Reshaping a minibinder against glutaminyl-tRNA synthetase

The surface this binder covered was a long stretch of helix, together with the short loop leading into it, on glutaminyl-tRNA synthetase from Flavobacteriaceae. Leucines, isoleucines and other greasy side chains ran along it, mixed with charged residues of both signs.

The target sequence, which may be one domain of the protein: MYKNFDEIEYNLKRLKLERQIALEEIKGLKHDVQEDLSPYNWISTILSGVKKFGFLYLMKKIVK

The starting design, an 82-residue minibinder with two helices: SKNERRVGRLIQLANTLSRIISELEIMLSDAERLAAASPGAPPPEARRQARIIRDFREEIRLSKEARALFRSRIAVKRAIMA

Structure prediction before any mutation:
């Protein structure tokens, strides 16, 4: 239970970092996935769509 | 197998995002409750509270989008493994 906006804002920063860590782990999985699924370009399409419409924008917003 | 480990890791990432989303939703509820308890806040403080609440809503939206991506990749990998 949070009691003031200072505590709430501090914990927002913490959860932003936790989400960033989770997203960085997907980059490690990207290398593994590309190695296994090179004949399947649907993963590349999903990653490109994320970069265009959410994922890359999300990463840039969180860092800033 | 290698594919099973990769699916397992994707599931763990999706579960982590579910925990993050749950915490964010609780904190958003607390932020909204605290803002409602102080409706006469001076304009600088009211603007700060509005920014924090907006940032929580945006962070929840972004976390749900990331979780949907992980779940989509899990579904595709399971279809290939079938």
């Amino acid at each position: 239970m949070y009691k003031n906006f200072d505590e709430i804002e501090y914990n927002l920063k913490r959860l932003k970092l936790e989400r960033q860590i989770a997203l960085e782990e997907i980059k490690g999985l990207k290398h593994d996935v590309q190695e296994d699924l090179s004949p399947y370009n649907w993963i590349s399409t999903i990653l490109s769509g994320v970069k265009k419409f959410g994922f890359l924008y999300l990463m840039k917003k969180i860092v800033k | 197998s290698k594919n099973e480990r990769r699916v397992g890791r994707l599931i763990q990432l999706a579960n982590t995002l579910s925990r993050i989303i749950s915490e964010l939703e609780i904190m958003l509820s607390d932020a909204e409750r605290l803002a409602a308890a102080s409706p006469g806040a001076p304009p600088p403080e009211a603007r700060r509270q509005a920014r924090i609440i907006r940032d929580f809503r945006e962070e929840i939206r972004l976390s749900k989008e990331a979780r949907a991506l992980f779940r989509s990749r899990i579904a595709v990998k399971r279809a290939i493994m079938a």

Every structure and every effect on binding described here was computed, not measured. Each step made one or two swaps in the best design so far, called the reference. The starting design was the initial reference, and it could not be placed on the target with confidence.

Step 1 made the swap A66S in the binder's second helix, and predicted binding stayed about the same. The serine only grazed target R19 and L23, so its added hydroxyl probably had little to work with. The swap was not kept.

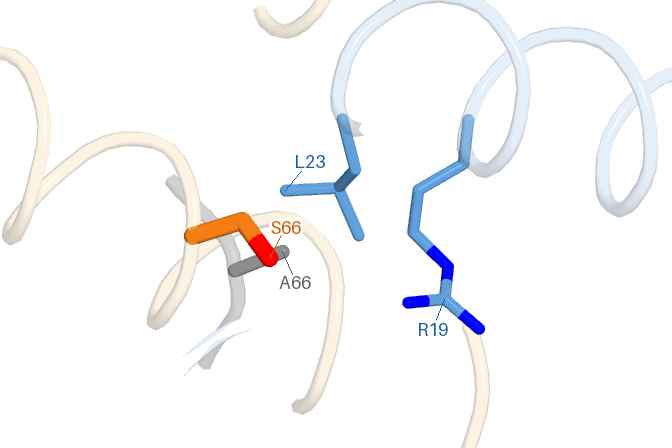
Binder swap A66S, with the old side chain in gray, the new one in orange, and target R19 and L23 in blue. The close-ups each come from a single predicted structure, whose polar contacts are dashed; the discussion ignores those that don't recur across predictions.

Step 2 combined I20W and R33L in the binder's first helix, and the pair was predicted to weaken binding. One swap added a bulky ring and the other removed a positive charge. Neither the variant nor the reference had a reliable pose, so contacts could not explain the loss. Both swaps were dropped.

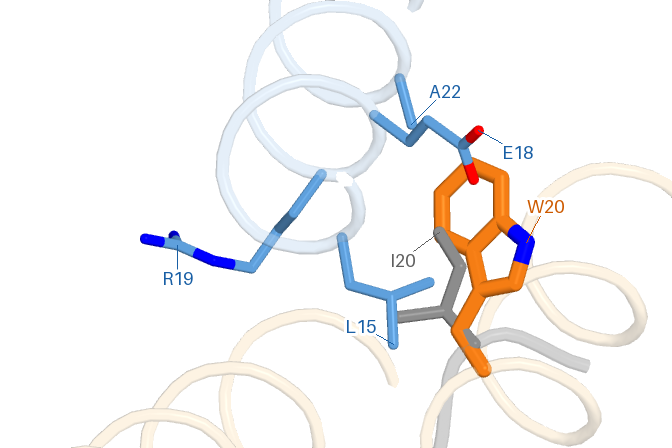
Binder swap I20W, shown with target L15, E18, R19 and A22.

With R6H in step 3, predicted binding was essentially unchanged. The histidine, on the binder's first helix, lay against target L29, D32 and V33 and formed a hydrogen bond with that aspartate. These plausible contacts brought no clear advantage, and the reference kept its arginine.

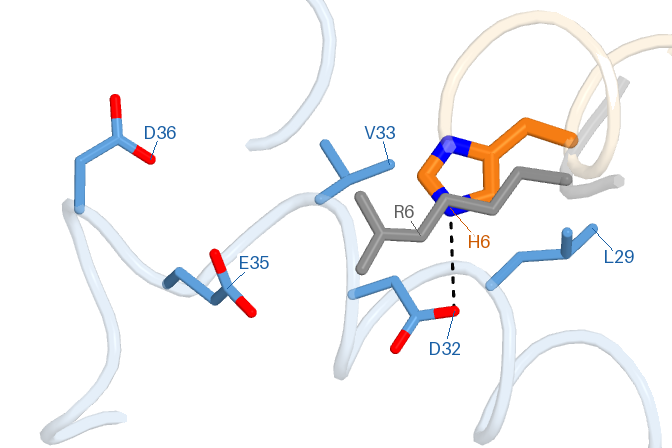
Binder swap R6H among target L29, D32, V33, E35 and D36.

Step 4 put R48L and V76W into the binder's second helix, giving a variant predicted to bind more weakly. Both swaps added greasy surface, which generally pays only when it has a matching surface to cover. No trustworthy pose showed where either ended up, and the pair was discarded.

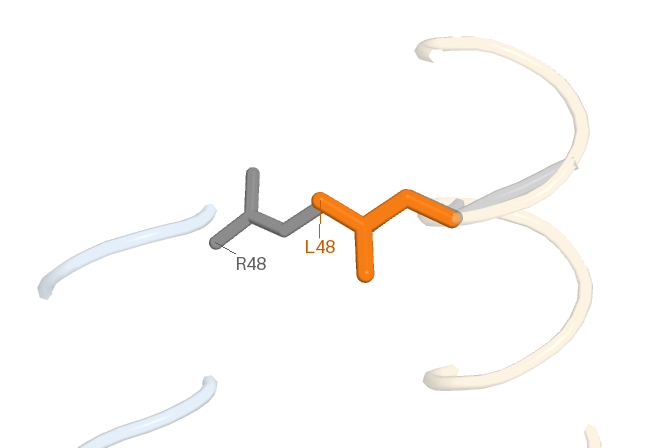
Binder swap R48L, with the old binder laid onto the new pose and no target residue near enough to draw.

In step 5, E59Y alone was predicted to weaken binding. It replaced a negative charge on the binder's second helix with a large, neutral ring. The lost charge or the added bulk could have been responsible, but the placement was too uncertain to tell. The glutamate stayed.

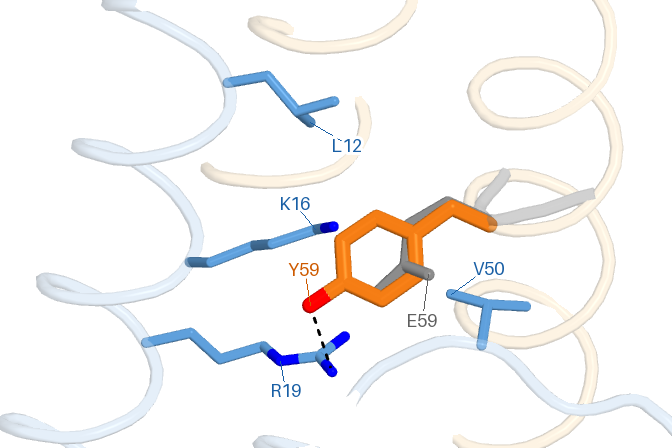
Binder swap E59Y with target L12, K16, R19 and V50, the old binder overlaid on the new pose.

Step 6 tried L69E, also in the binder's second helix, and it made little difference to predicted binding. Exchanging a greasy side chain for an acid is a big chemical change, but with neither design convincingly docked, there were no contacts to explain the indifference. The reference remained as it was.

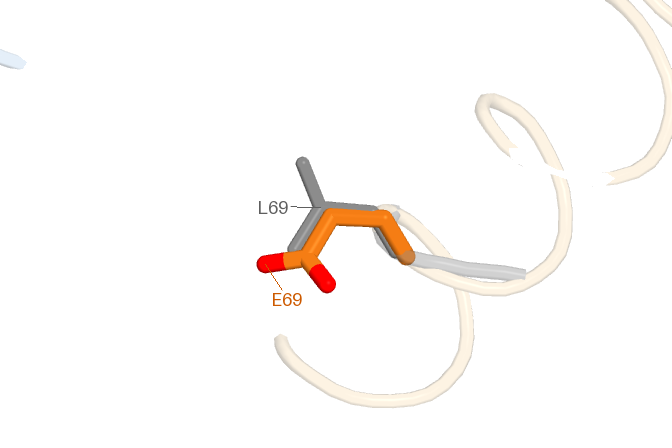
Binder swap L69E, with the old binder overlaid on the new pose and no target residue within drawing range.

R48M and E59T came together in step 7, and the variant was predicted to bind more weakly. The binder's second helix lost one charge of each sign, and the pose remained unresolved. Both positions had figured in earlier losses, hinting that their original side chains were useful, though this step could not separate them. Neither swap was retained.

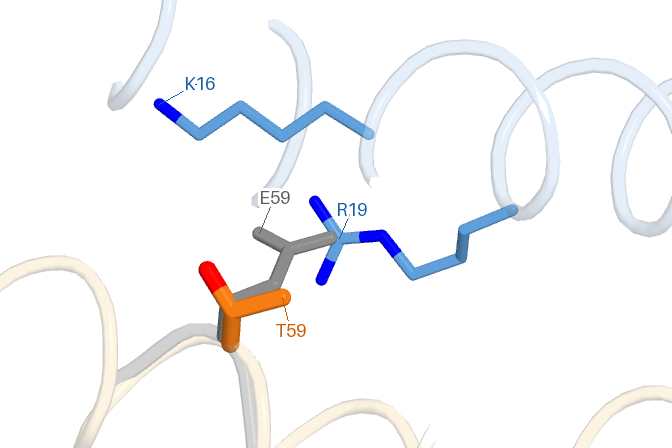
Binder swap E59T with target K16 and R19, the old binder laid onto the new pose.

Step 8, K2R, left predicted binding about level. This swap near the beginning of the binder's first helix preserved the positive charge, which may be why it mattered so little. It yielded no dependable pose and was set aside.

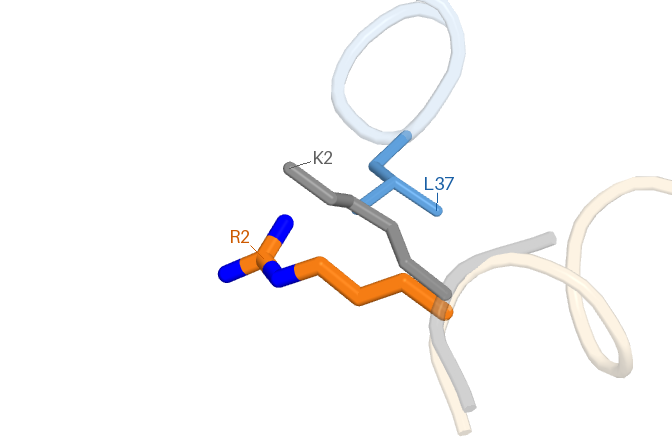
Binder swap K2R with target L37, the old binder superimposed on the new pose.

Step 9 paired I52F with V76Q and was predicted to weaken binding. Two branched, greasy residues of the binder's second helix gave way to an aromatic ring and a polar amide. Without a credible placement, the loss could not be traced to either one, and both were reverted.

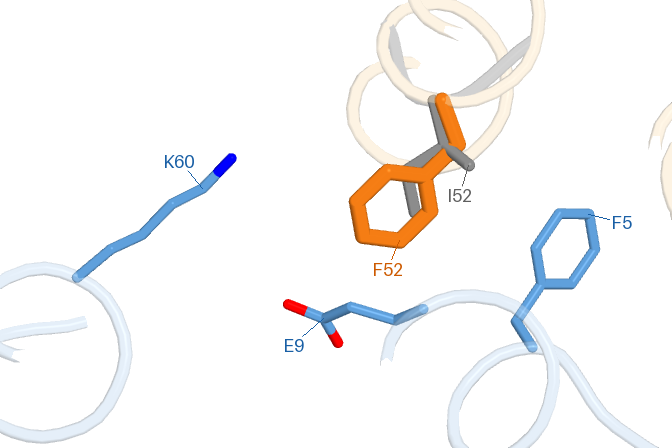
Binder swap I52F with target F5, E9 and K60, the old binder laid onto the new pose.

The step 10 variant, carrying D30T and R48A, was predicted to bind more weakly. It lost an acid from the binder's first helix and a long basic side chain from the second, and its contacts were uncertain. Once again binder R48 had changed alongside another residue, so its role was only a suspicion. The reference stood.

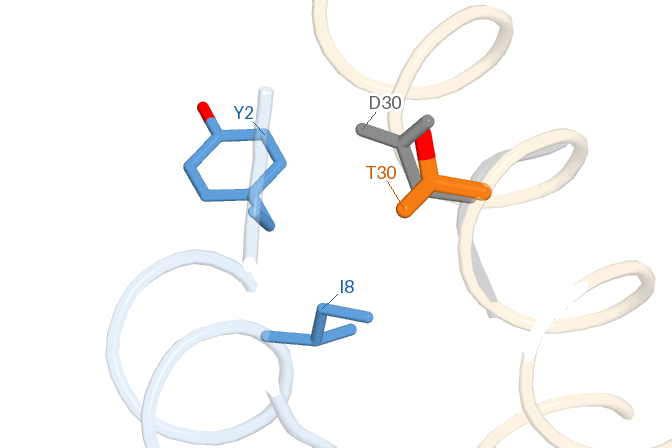
Binder swap D30T with target Y2 and I8, the old binder overlaid on the new pose.

In step 11, L24Y and R48Q were together predicted to weaken binding. The tyrosine added bulk to the binder's first helix, the glutamine removed a charge from the second, and no clear pose emerged. Leucine, methionine, alanine and glutamine at binder position 48 had now all accompanied losses, which suggested a need for the arginine without proving it. The pair was dropped.

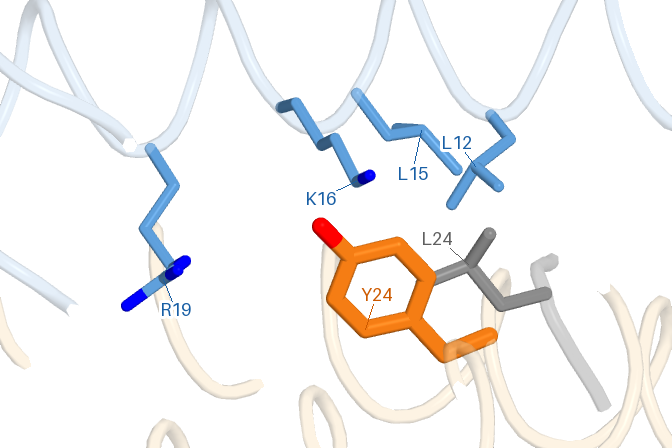
Binder swap L24Y, shown with target L12, L15, K16 and R19.

Step 12 introduced L34R, with no appreciable effect on predicted binding. A charged side chain replaced a greasy one late in the binder's first helix, but the placement stayed ambiguous and offered no explanation. The starting design remained the reference.

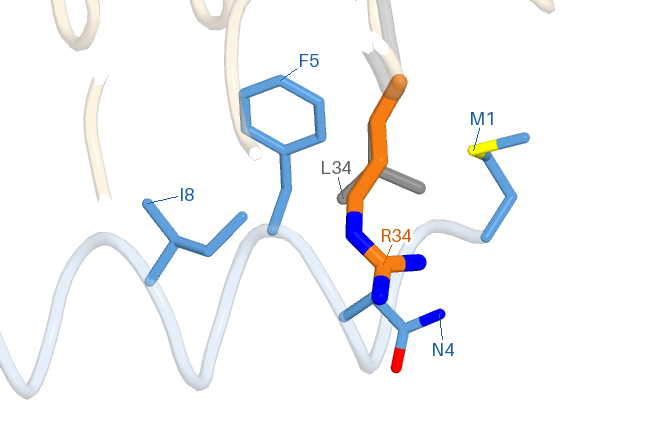
Binder swap L34R with target M1, N4, F5 and I8, the old binder laid onto the new pose.

Step 13 combined E32I and K77L, and the pair was predicted to strengthen binding. Each binder helix traded a charged residue for a greasy one, and the design could now be placed on the target. Yet neither new side chain touched the target consistently, so direct contacts did not explain the gain. An effect on the binder's own fold was possible, and neither swap could be credited alone. Both went into the new reference.

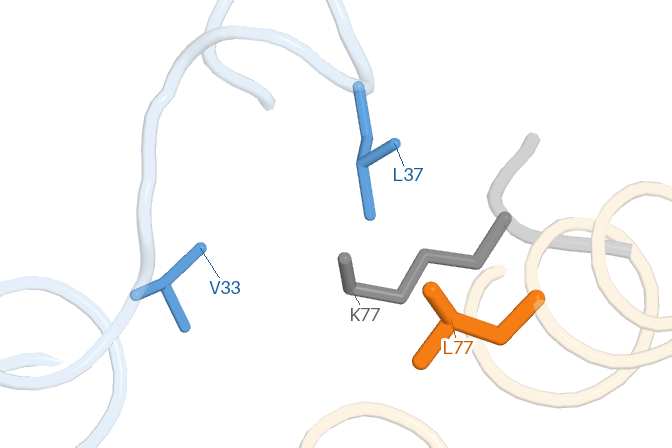
Binder swap K77L, shown with target V33 and L37.

Against that reference, L13Y in step 14 was predicted to weaken binding. The leucine, on the binder's first helix, had rested against target A22 and E25, whereas the tyrosine variant lacked a reliable pose. A small alanine can leave a shallow recess on a helix, and this one may have suited leucine better than a long ring with a polar tip. The leucine was kept.

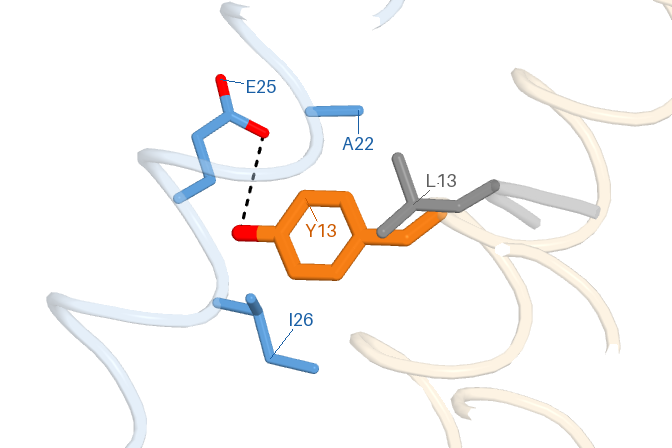
Binder swap L13Y beside target A22, E25 and I26.

Step 15 made the swap R73V in the binder's second helix, and the variant was predicted to bind more tightly. The arginine had leaned on target W42, while the valine had no persistent partner on the target. Losing a contact does not by itself explain a gain, though the long, charged side chain may have favored a poorer arrangement of the two chains. R73V joined the reference.

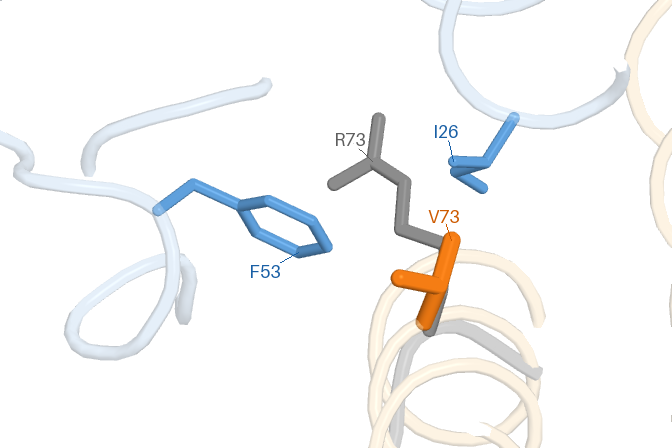
Binder swap R73V with target I26 and F53, the old binder overlaid on the new pose.

With L13E and I52Y in step 16, the design was predicted to bind far more weakly. In the reference, binder L13 had met target A22 and E25, and binder I52, on the second helix, had met target F5 and E9. The variant could no longer be placed with confidence. A glutamate could have been repelled by target E25, and a tyrosine could have crowded target F5, but their shares of the loss were unknown. Both were rejected.

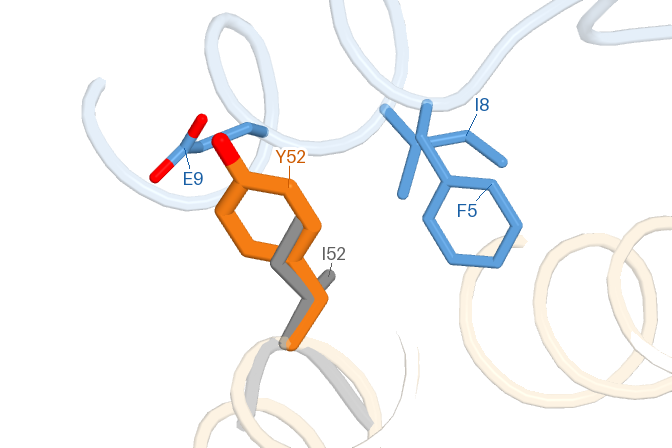
Binder swap I52Y with target F5, I8 and E9, the variant laid onto the earlier design's pose.

In step 17, F70A was predicted to strengthen binding greatly. The phenylalanine, on the binder's second helix, had pressed against target A22, L23 and I26, and the alanine reached only I26. Meanwhile, on the first helix, binder R9 gained contacts with target E25 and L29, binder L10 met target I26, and binder R6 lost touch with target V33. The ring had probably acted as a wedge, and removing it may have let the neighboring helix settle onto the target. This variant became the reference.

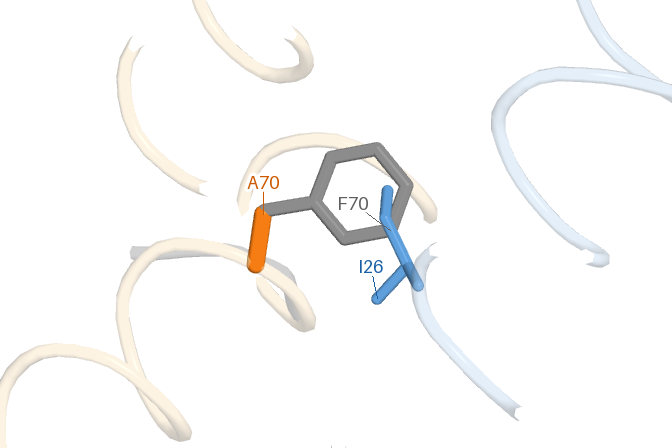
Binder swap F70A with target I26, the old binder superimposed on the new pose.

Step 18 tried A35L, and the variant was predicted to bind about as tightly as the reference. Late in the binder's first helix, both alanine and leucine sat against target F5, while the contact between binder A31 and target I8 disappeared with the swap. The larger side chain found no new partner and may have nudged its neighbor away. It was not kept.

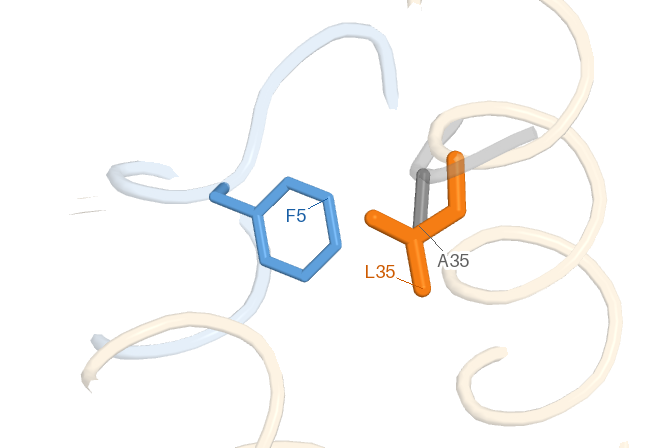
Binder swap A35L beside target F5.

The best design overall came from step 17 and carried E32I, F70A, R73V and K77L. It had a confidently modelled interface and was predicted to bind far more tightly than the start.

Its sequence: SKNERRVGRLIQLANTLSRIISELEIMLSDAIRLAAASPGAPPPEARRQARIIRDFREEIRLSKEARALARSVIAVLRAIMA

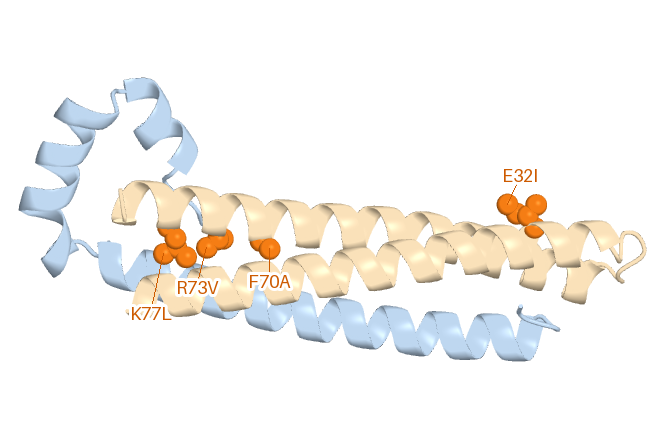
The whole final complex, with the target in pale blue, the binder in pale orange, and side chains that differ from the start as orange spheres.

On this target, the predictions favored a long greasy seam, built largely from medium-sized side chains. In the final model, binder L10, L13 and L17 covered the stretch around target A22, I26 and L29, and binder I20 and L24 met target L15. Binder M27, A31, L34, I52 and F56 gathered around target F5, I8 and L12. At the other end, binder V73, L77 and I80 reached target K30, V33 and L37, although the first two had shown no steady contact when introduced.

Complementary charges lined that seam. Binder R48 formed salt bridges with target D6 and E9, and binder E59 with target K16 and R19, which may explain why every variant replacing either was predicted to bind more weakly. Of those two, only E59 was changed alone. Binder K2 and R6 paired with target D36, binder R9 with target E25, binder R19 with target E18, binder E23 with target R14, and binder R51 with target E9.

For a binder of this shape, then, the predictions favored leucine at position 13, glutamate at 59, a small residue such as alanine at 70, and valine over arginine at 73. Paired swaps gave more tentative support to arginine at 48, isoleucine at 52, and greasy residues at 32 and 77 together. The things to avoid were stripping out the charges at 48 and 59 and putting aromatic rings at 13, 59 or 70, even where a ring appeared to touch more of the target.